# Side-chain replacements in a minibinder against a Paracoccaceae polysaccharide deacetylase family protein

The surface covered by the binder was a largely helical patch of a polysaccharide deacetylase family protein from Paracoccaceae, where arginines and aspartates lay among aromatic and aliphatic side chains. The 64-residue minibinder met it with an N-terminal loop and two helices.

Target sequence: MSQVHRVQTVSECYSLSFDDGPDPNLTPRLLDHLRQFQARATFFVIGEKAIRHPDLIKCIVEQGHEIGNHSYSHPYMLKLSDGELLRQIDRTQYAVFDACGRWPTLFRAPHGRMKKHQRTMLEFNRQIKCCYWSLDPKDWRDQDAAIIASRIVGEVRRGDIVLTHDVLETSVNGVQDALQAIEASDLQSIPISELMQLGEVITEPEEGRSDFEPLSSISAGTSF

Starting binder sequence: MPYVIYKSTEEGQQAYLRFRELWLKYMAENGISPDDEGVIEIREAFLDKFYDKAYATGNALQVE

Structure prediction before any mutation:
Amino acid sequence: MSQVHRVQTVSECYSLSFDDGPDPNLTPRLLDHLRQFQARATFFVIGEKAIRHPDLIKCIVEQGHEIGNHSYSHPYMLKLSDGELLRQIDRTQYAVFDACGRWPTLFRAPHGRMKKHQRTMLEFNRQIKCCYWSLDPKDWRDQDAAIIASRIVGEVRRGDIVLTHDVLETSVNGVQDALQAIEASDLQSIPISELMQLGEVITEPEEGRSDFEPLSSISAGTSF
Amino acid sequence: MPYVIYKSTEEGQQAYLRFRELWLKYMAENGISPDDEGVIEIREAFLDKFYDKAYATGNALQVE
């Protein structure tokens, strides 16, 4: 019933997820990378972009990925009335349905922020679960593919939901590098809804997780 | 916090499917292809009117 941060599971599965797409240039490249490593993921799409790229929405679903709802115009949820919130949700639901015949069951809030009563409305009035994350490599802040890859590889565990953005070239390249680095392991990326079937859904964030120092901070060099 | 009355998921989906049917008819009657320049903007303008009736904050705040 509550929000989704991660899944407690013994299965060697996690979920890559991508916000703010689809992007007509970067999303197809990402799809090729995911296919190369037999990885499946969840894409939280913006409705305005979905109506302009319906073939890309269809392609995402046909390749075995999940579509989630990321609002229609990416507003701050905290500024919306209840009606404006539901309008944002429903417009994207309809855009995705028109493109691929699927009704998303997961929502991720723009900027990761929404009120508790707003989450309650989505769950009870729309049967949509609010999805967060358990691993945030800070790809929007620290746009460097190698750093993003090292943060994913160094931290990802079974049951994790990884937050990235397929509108950033460094994220697309970083995810490819991470998948290459973990290919020999048993850890497999699957859609979030499938991950949720593998164990207990954890509804609280883990303290201190993903508190990476910003790239803009100059760290003292250290000998290893 | 005031309660707002909105269409259920099922009612909203059925209303949207009715809008979609009318929009497809409008395109056919006017010789419009979905790929024509500006059609998305026209469709979204019609959808805005549909949403104004279904999700208007005024409807949510209307009292007897």
């Amino acid at each position: 019933m509550s929000q989704v941060h991660r899944v407690q599971t013994v299965s060697e599965c996690y979920s890559l997820s991508f916000d703010d797409g689809p992007d007509p240039n970067l999303t197809p490249r990402l799809l090729d990378h995911l296919r190369q490593f037999q990885a499946r993921a969840t894409f939280f799409v913006i409705g305005e972009k979905a109506i302009r790229h319906p073939d890309l929405i269809k392609c995402i679903v046909e390749q075995g990925h999940e579509i989630g709802n990321h609002s229609y115009s990416h507003p701050y949820m905290l500024k919306l009335s209840d009606g404006e919130l539901l309008r944002q949700i429903d417009r994207t639901q309809y855009a995705v349905f028109d493109a691929c015949g699927r009704w998303p069951t997961l929502f991720r809030a723009p900027h990761g922020r929404m009120k508790k009563h707003q989450r309650t409305m989505l769950e009870f009035n729309r049967q949509i679960k609010c999805c967060y994350w358990s691993l945030d490599p800070k790809d929007w802040r620290d746009q460097d593919a190698a750093i993003i890859a090292s943060r994913i590889v160094g931290e990802v565990r079974r049951g994790d939901i990884v937050l990235t953005h397929d509108v950033l070239e460094t994220s697309v390249n970083g995810v490819q590098d991470a998948l290459q680095a973990i290919e020999a392991s048993d850890l497999q990326s699957i859609p979030i809804s499938e991950l949720m079937q593998l164990g207990e859904v954890i509804t609280e964030p883990e303290e201190g997780r993903s508190d990476f120092e910003p790239l803009s901070s100059i760290s003292a060099g250290t000998s290893f | 916090m005031p309660y707002v009355i909105y269409k259920s998921t099922e009612e909203g989906q059925q209303a949207y499917l009715r809008f979609r049917e009318l929009w497809l008819k409008y395109m056919a009657e006017n010789g419009i292809s979905p790929d024509d320049e500006g059609v998305i903007e026209i469709r979204e303008a019609f959808l805005d009117k549909f949403y104004d009736k279904a999700y208007a904050t005024g409807n949510a705040l209307q009292v007897e």

All structures and outcomes came from computational prediction and scoring of the interface, and none was confirmed by experiment. Each candidate was made by replacements in the incumbent, the best binder up to that point.

## 1. R43A and Y55M

The candidate carrying R43A and Y55M was predicted to bind more weakly than the starting design. On the binder's second helix, R43 had formed a salt bridge with target D98, while Y55 had rested against target R87 and hydrogen-bonded to D90. Neither new side chain could reproduce those polar bonds, a plausible cost, although the candidate could not be placed reliably.

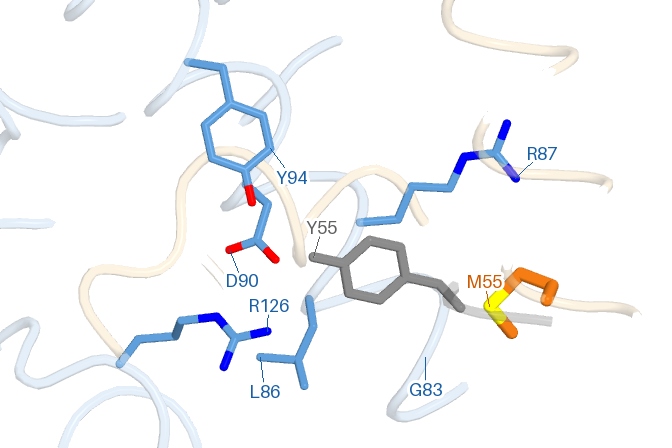
Y55M, superimposed on the earlier pose near target R87 and D90, with the old side chain gray, the new one orange and target residues blue. In every panel, a dashed line is a polar contact in that particular model; a bond that most other predictions lack is treated as absent in the text.

## 2. E44Q and Y51E

Combining E44Q with Y51E gave a candidate inferior by the score. In the second helix, E44 had touched target I51, hydrogen-bonded to Y72 and paired with R91, and binder Y51 had lain against target R87 and Y94. No dependable pose emerged, so the lost charge and the lost ring both remained possible causes.

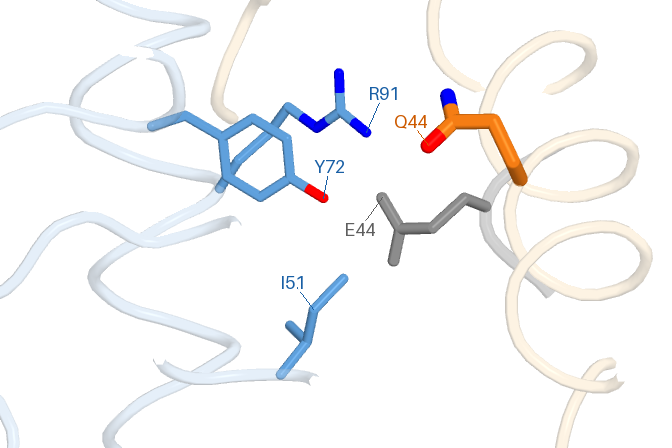
E44Q, overlaid on the earlier pose beside target I51, Y72 and R91.

## 3. I5T and E44L

With I5T and E44L, the binder was predicted to bind far more tightly and became the incumbent. In its loop, I5 had lacked a stable partner, whereas T5 touched and hydrogen-bonded to target N125. Binder L44 gave up the glutamate's polar bonds and leaned on target Y72.

The pose also shifted: binder Y3 settled against target D82, L86 and M121, while binder Y6 left D82 and G83. Better anchoring of the loop may have contributed, but neither replacement was tested alone.

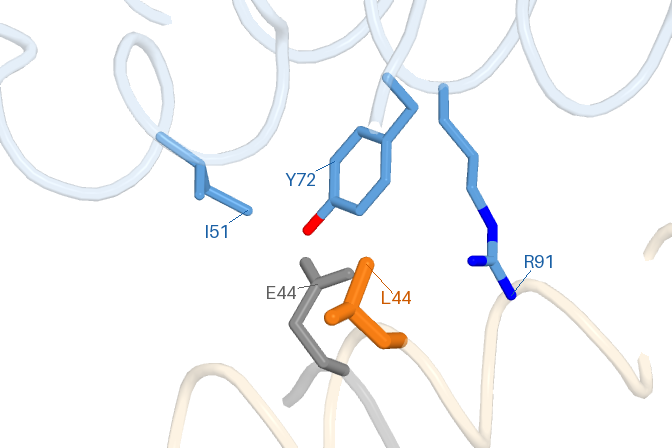
E44L beside target I51, Y72 and R91.

## 4. L44N and D48L

The pair L44N and D48L was far inferior to the incumbent by the score. It removed the leucine against target Y72 and a second-helix aspartate that had bridged to target R87 and R91 in the starting design. Leaving those arginines without that counter-charge was probably costly, though the new arrangement was too uncertain to interpret.

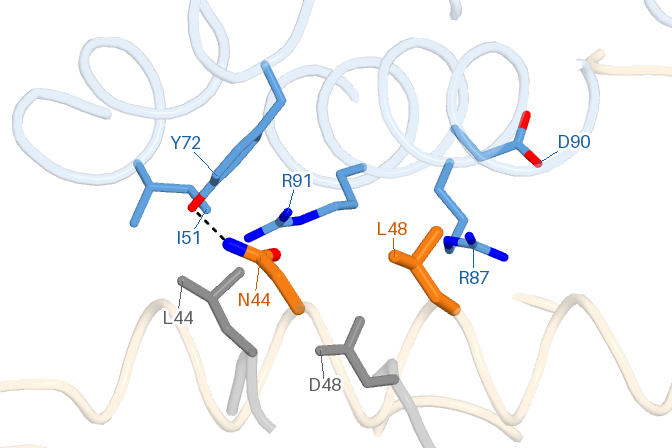
L44N and D48L with target Y72, R87 and R91.

## 5. Y16F and L44E

Y16F, together with the reversion L44E, was predicted to tighten binding, and both were carried forward. In the first helix, F16 kept the tyrosine's packing against target Y94, F97 and D98, but lost the hydrogen bond to D98 and the contact with W103. Binder E44 recovered target I51, Y72 and R91, and binder R43 regained its bridge to D98. The restored charge pairs may have helped, which hinted that the gain in candidate 3 had not depended on leucine.

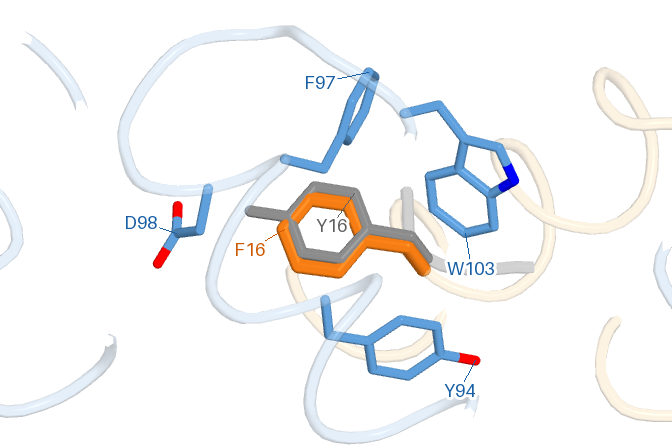
Y16F among target Y94, F97, D98 and W103.

## 6. Y51L

The single replacement Y51L was superior by the score and entered the incumbent. The tyrosine had spanned target R87, D90, R91 and Y94, hydrogen-bonding to the R91 backbone, whereas leucine touched only R87 and D90. Nearby, binder F50 reached target Y94, and binder D48 and Y55 gained hydrogen bonds to target R87 and L86, respectively. The smaller side chain perhaps let the second helix seat better, outweighing contacts lost at target N125 and Q127.

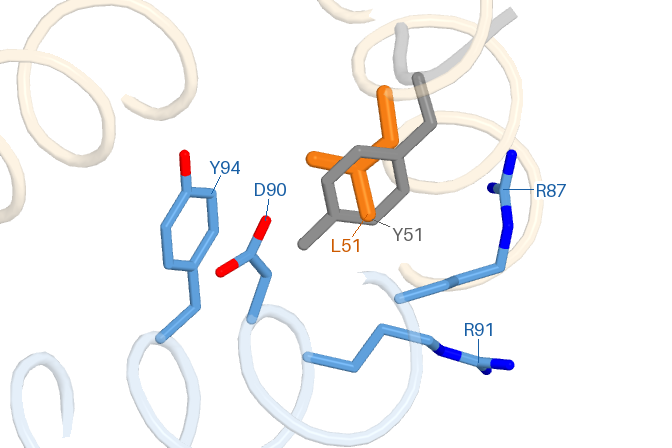
Y51L beside target R87, D90, R91 and Y94.

## 7. E41D and L51M

E41D with L51M left the score essentially unchanged, and the incumbent stayed. In the second helix, the shorter D41 preserved the salt bridge to target R52. Binder M51 extended its reach to target R91 and Y94, but binder F50 lost Y94, suggesting that one packing contact had been traded for another.

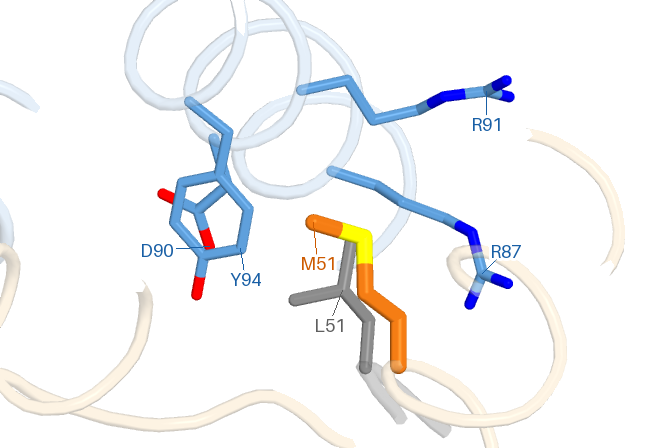
L51M with target R87, D90, R91 and Y94.

## 8. F16L and E41D

A binder bearing F16L and E41D was predicted to bind more weakly. Its D41 again paired with target R52, while its L16 retained target Y94 and F97 and exchanged D98 for W103. Since E41D had been tolerated in candidate 7, suspicion fell on the leucine, although the contacts offered no clear explanation.

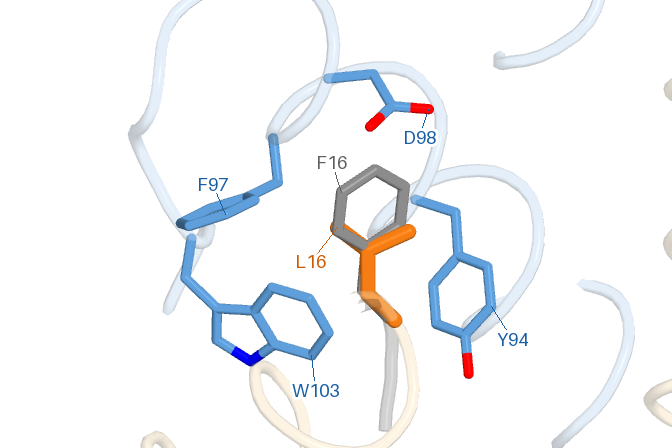
F16L among target Y94, F97, D98 and W103.

## 9. E41R and D52S

Introducing E41R and D52S made the candidate far inferior by the score. These second-helix acids had formed salt bridges with target R52 and R87, respectively, and neither successor found a lasting partner. The binder's loop also lost hydrogen bonds to target N125 and R126. Poorer charge complementarity was a likely cause, with the share of each replacement unresolved.

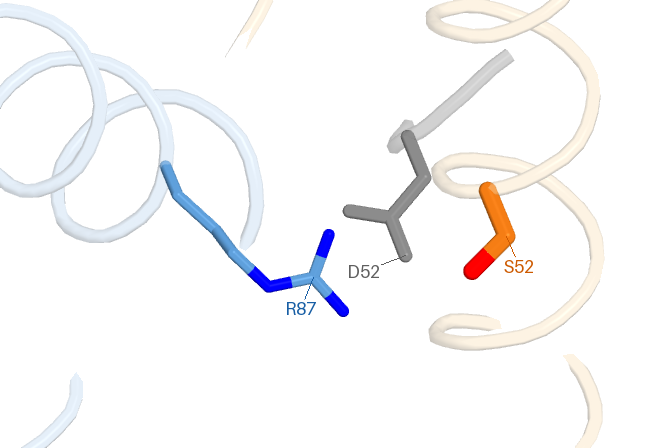
D52S beside target R87.

## 10. G12Y and E44R

Predicted binding weakened with G12Y and E44R. In the first helix, G12 had only grazed target Y94 and W103, whereas tyrosine hydrogen-bonded to target D90 and lay against Q93, W103 and R126. Binder R44, however, put a positive charge beside target R91 in place of a salt bridge, and binder D48 lost its bridge to R87. The electrostatic penalty appeared to exceed any benefit from added packing.

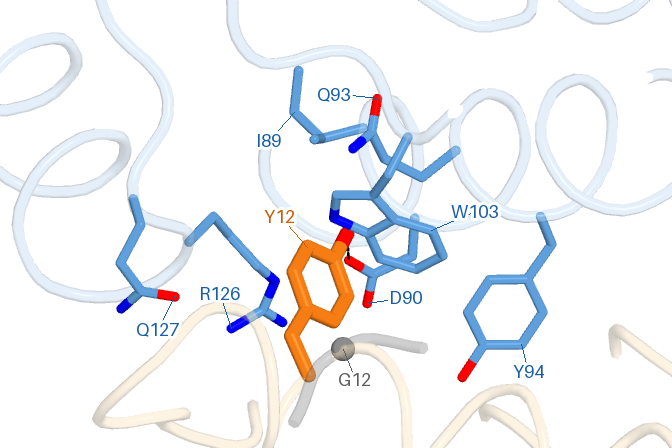
G12Y with target D90, Q93, Y94, W103 and R126.

## 11. F19Y

F19Y alone scored about level with the incumbent and was not retained. Either ring at this first-helix position rested on target Y94, so the hydroxyl seemed to add little. The bridge from binder R43 to target D98 disappeared without an evident penalty.

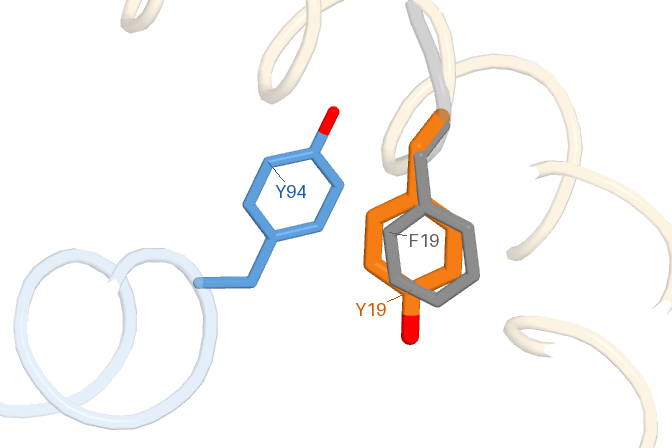
F19Y next to target Y94.

## 12. F19H and E41F

The candidate with F19H and E41F was predicted to bind far more weakly. It put a more polar ring where phenylalanine had met target Y94 and removed the acid paired with target R52. Either loss could have mattered, and no trustworthy pose was available to distinguish them.

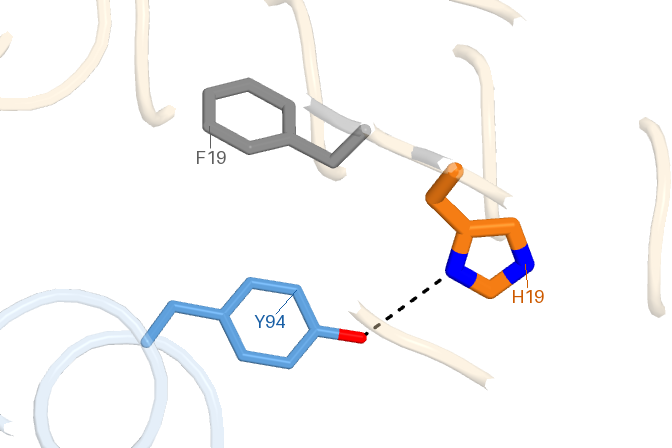
F19H next to target Y94.

## 13. F16E

F16E made no appreciable difference to the score, and phenylalanine was kept. The glutamate still lay against target Y94 and F97, despite approaching the like-charged D98. Binder L17 gained contact with F97, and binder R20 took over from R43 in pairing with D98. These neighbours may have compensated, and an aromatic ring appeared dispensable here.

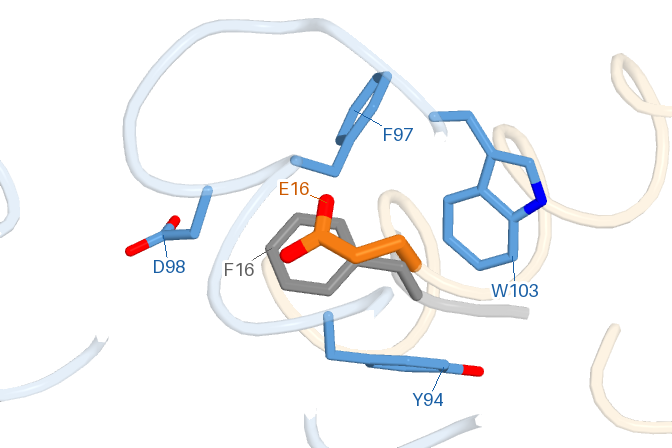
F16E among target Y94, F97, D98 and W103.

## 14. I40V

Predicted binding was about the same after I40V, leaving the incumbent in place. On the second helix, isoleucine had touched target I51 and R52, while the shorter valine reached only I51. The packing against R52 thus seemed to contribute little.

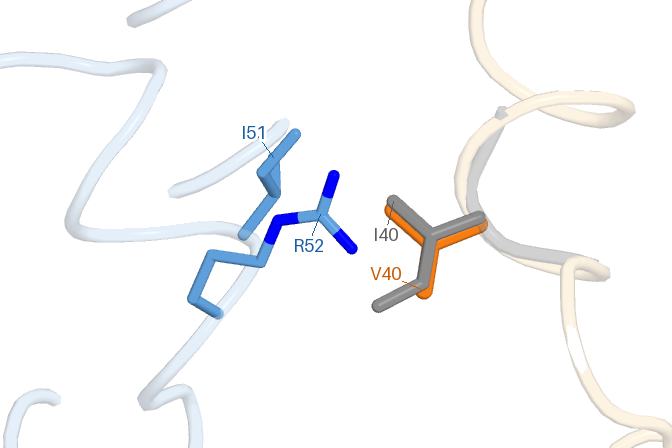
I40V beside target I51 and R52.

## 15. F16N and E41V

Together, F16N and E41V were far inferior by the score. Binder V41 lost the bridge to target R52 and merely brushed P54. In a shifted pose, binder N16 left the patch around target F97 and hydrogen-bonded to the R126 backbone, while the binder's loop lost backbone bonds to N125 and R126. Removing a charge anchor and hydrophobic packing at once may have let the binder slide.

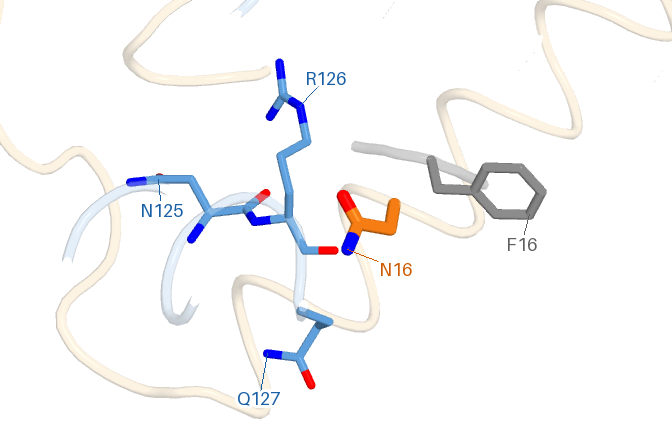
F16N near target N125, R126 and Q127, with the old binder superimposed on the new pose.

## 16. F19R and D48A

F19R combined with D48A was predicted to weaken binding greatly. Arginine replaced the ring against target Y94, and alanine removed the carboxylate shared by target R87 and R91. The complex could not be modelled with confidence, but the result echoed candidate 4, which had also lacked binder D48.

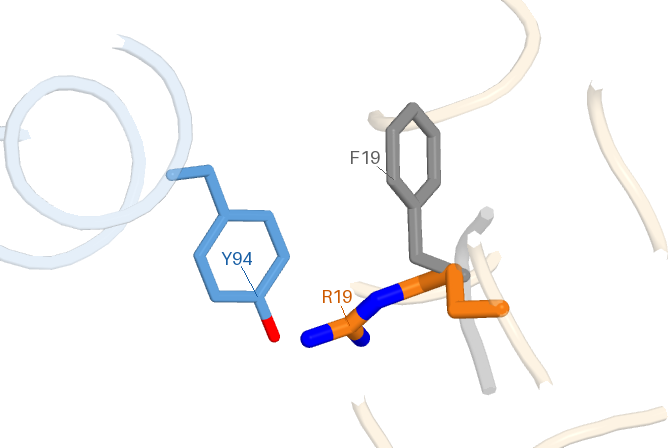
F19R, overlaid on the earlier pose beside target Y94.

## The resulting design and the preferences of the target

Candidate 6 was the best design overall, differing from the start by I5T, Y16F and Y51L. It had a confidently modelled interface and was predicted to bind far more tightly than the starting binder.

Final sequence: MPYVTYKSTEEGQQAFLRFRELWLKYMAENGISPDDEGVIEIREAFLDKFLDKAYATGNALQVE

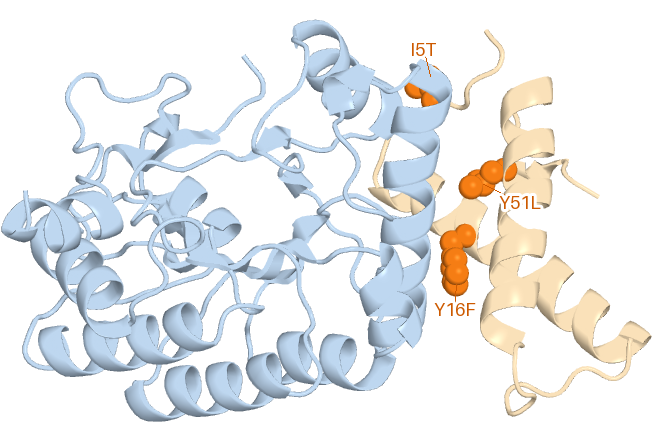
The whole final complex, with the target pale blue, the binder pale orange and the side chains changed by I5T, Y16F and Y51L as orange spheres.

The predictions favored an acidic face on the binder's second helix: E41 or an aspartate opposite target R52, E44 at target Y72 and R91, D48 between target R87 and R91, and D52 at R87. Alongside these, leucine was preferred to tyrosine at binder position 51, the only gain isolated to one replacement, and methionine appeared tolerable. Binder Y55 supplied packing and a hydrogen bond to target D90, while position 40 accepted isoleucine or valine.

On the first helix, the predictions favored phenylalanine or tyrosine at position 19 against target Y94, and accepted phenylalanine or glutamate at position 16 against Y94 and F97. In the preferred loop, binder Y3 lay against target L86, and T5 and the adjacent backbone hydrogen-bonded to target N125 through Q127.

The changes to avoid, by the score, were a positive charge facing target R91 and, above all, loss of the acids at binder positions 41, 48 and 52. Every candidate lacking one of those acids was far inferior, although each also carried a second replacement.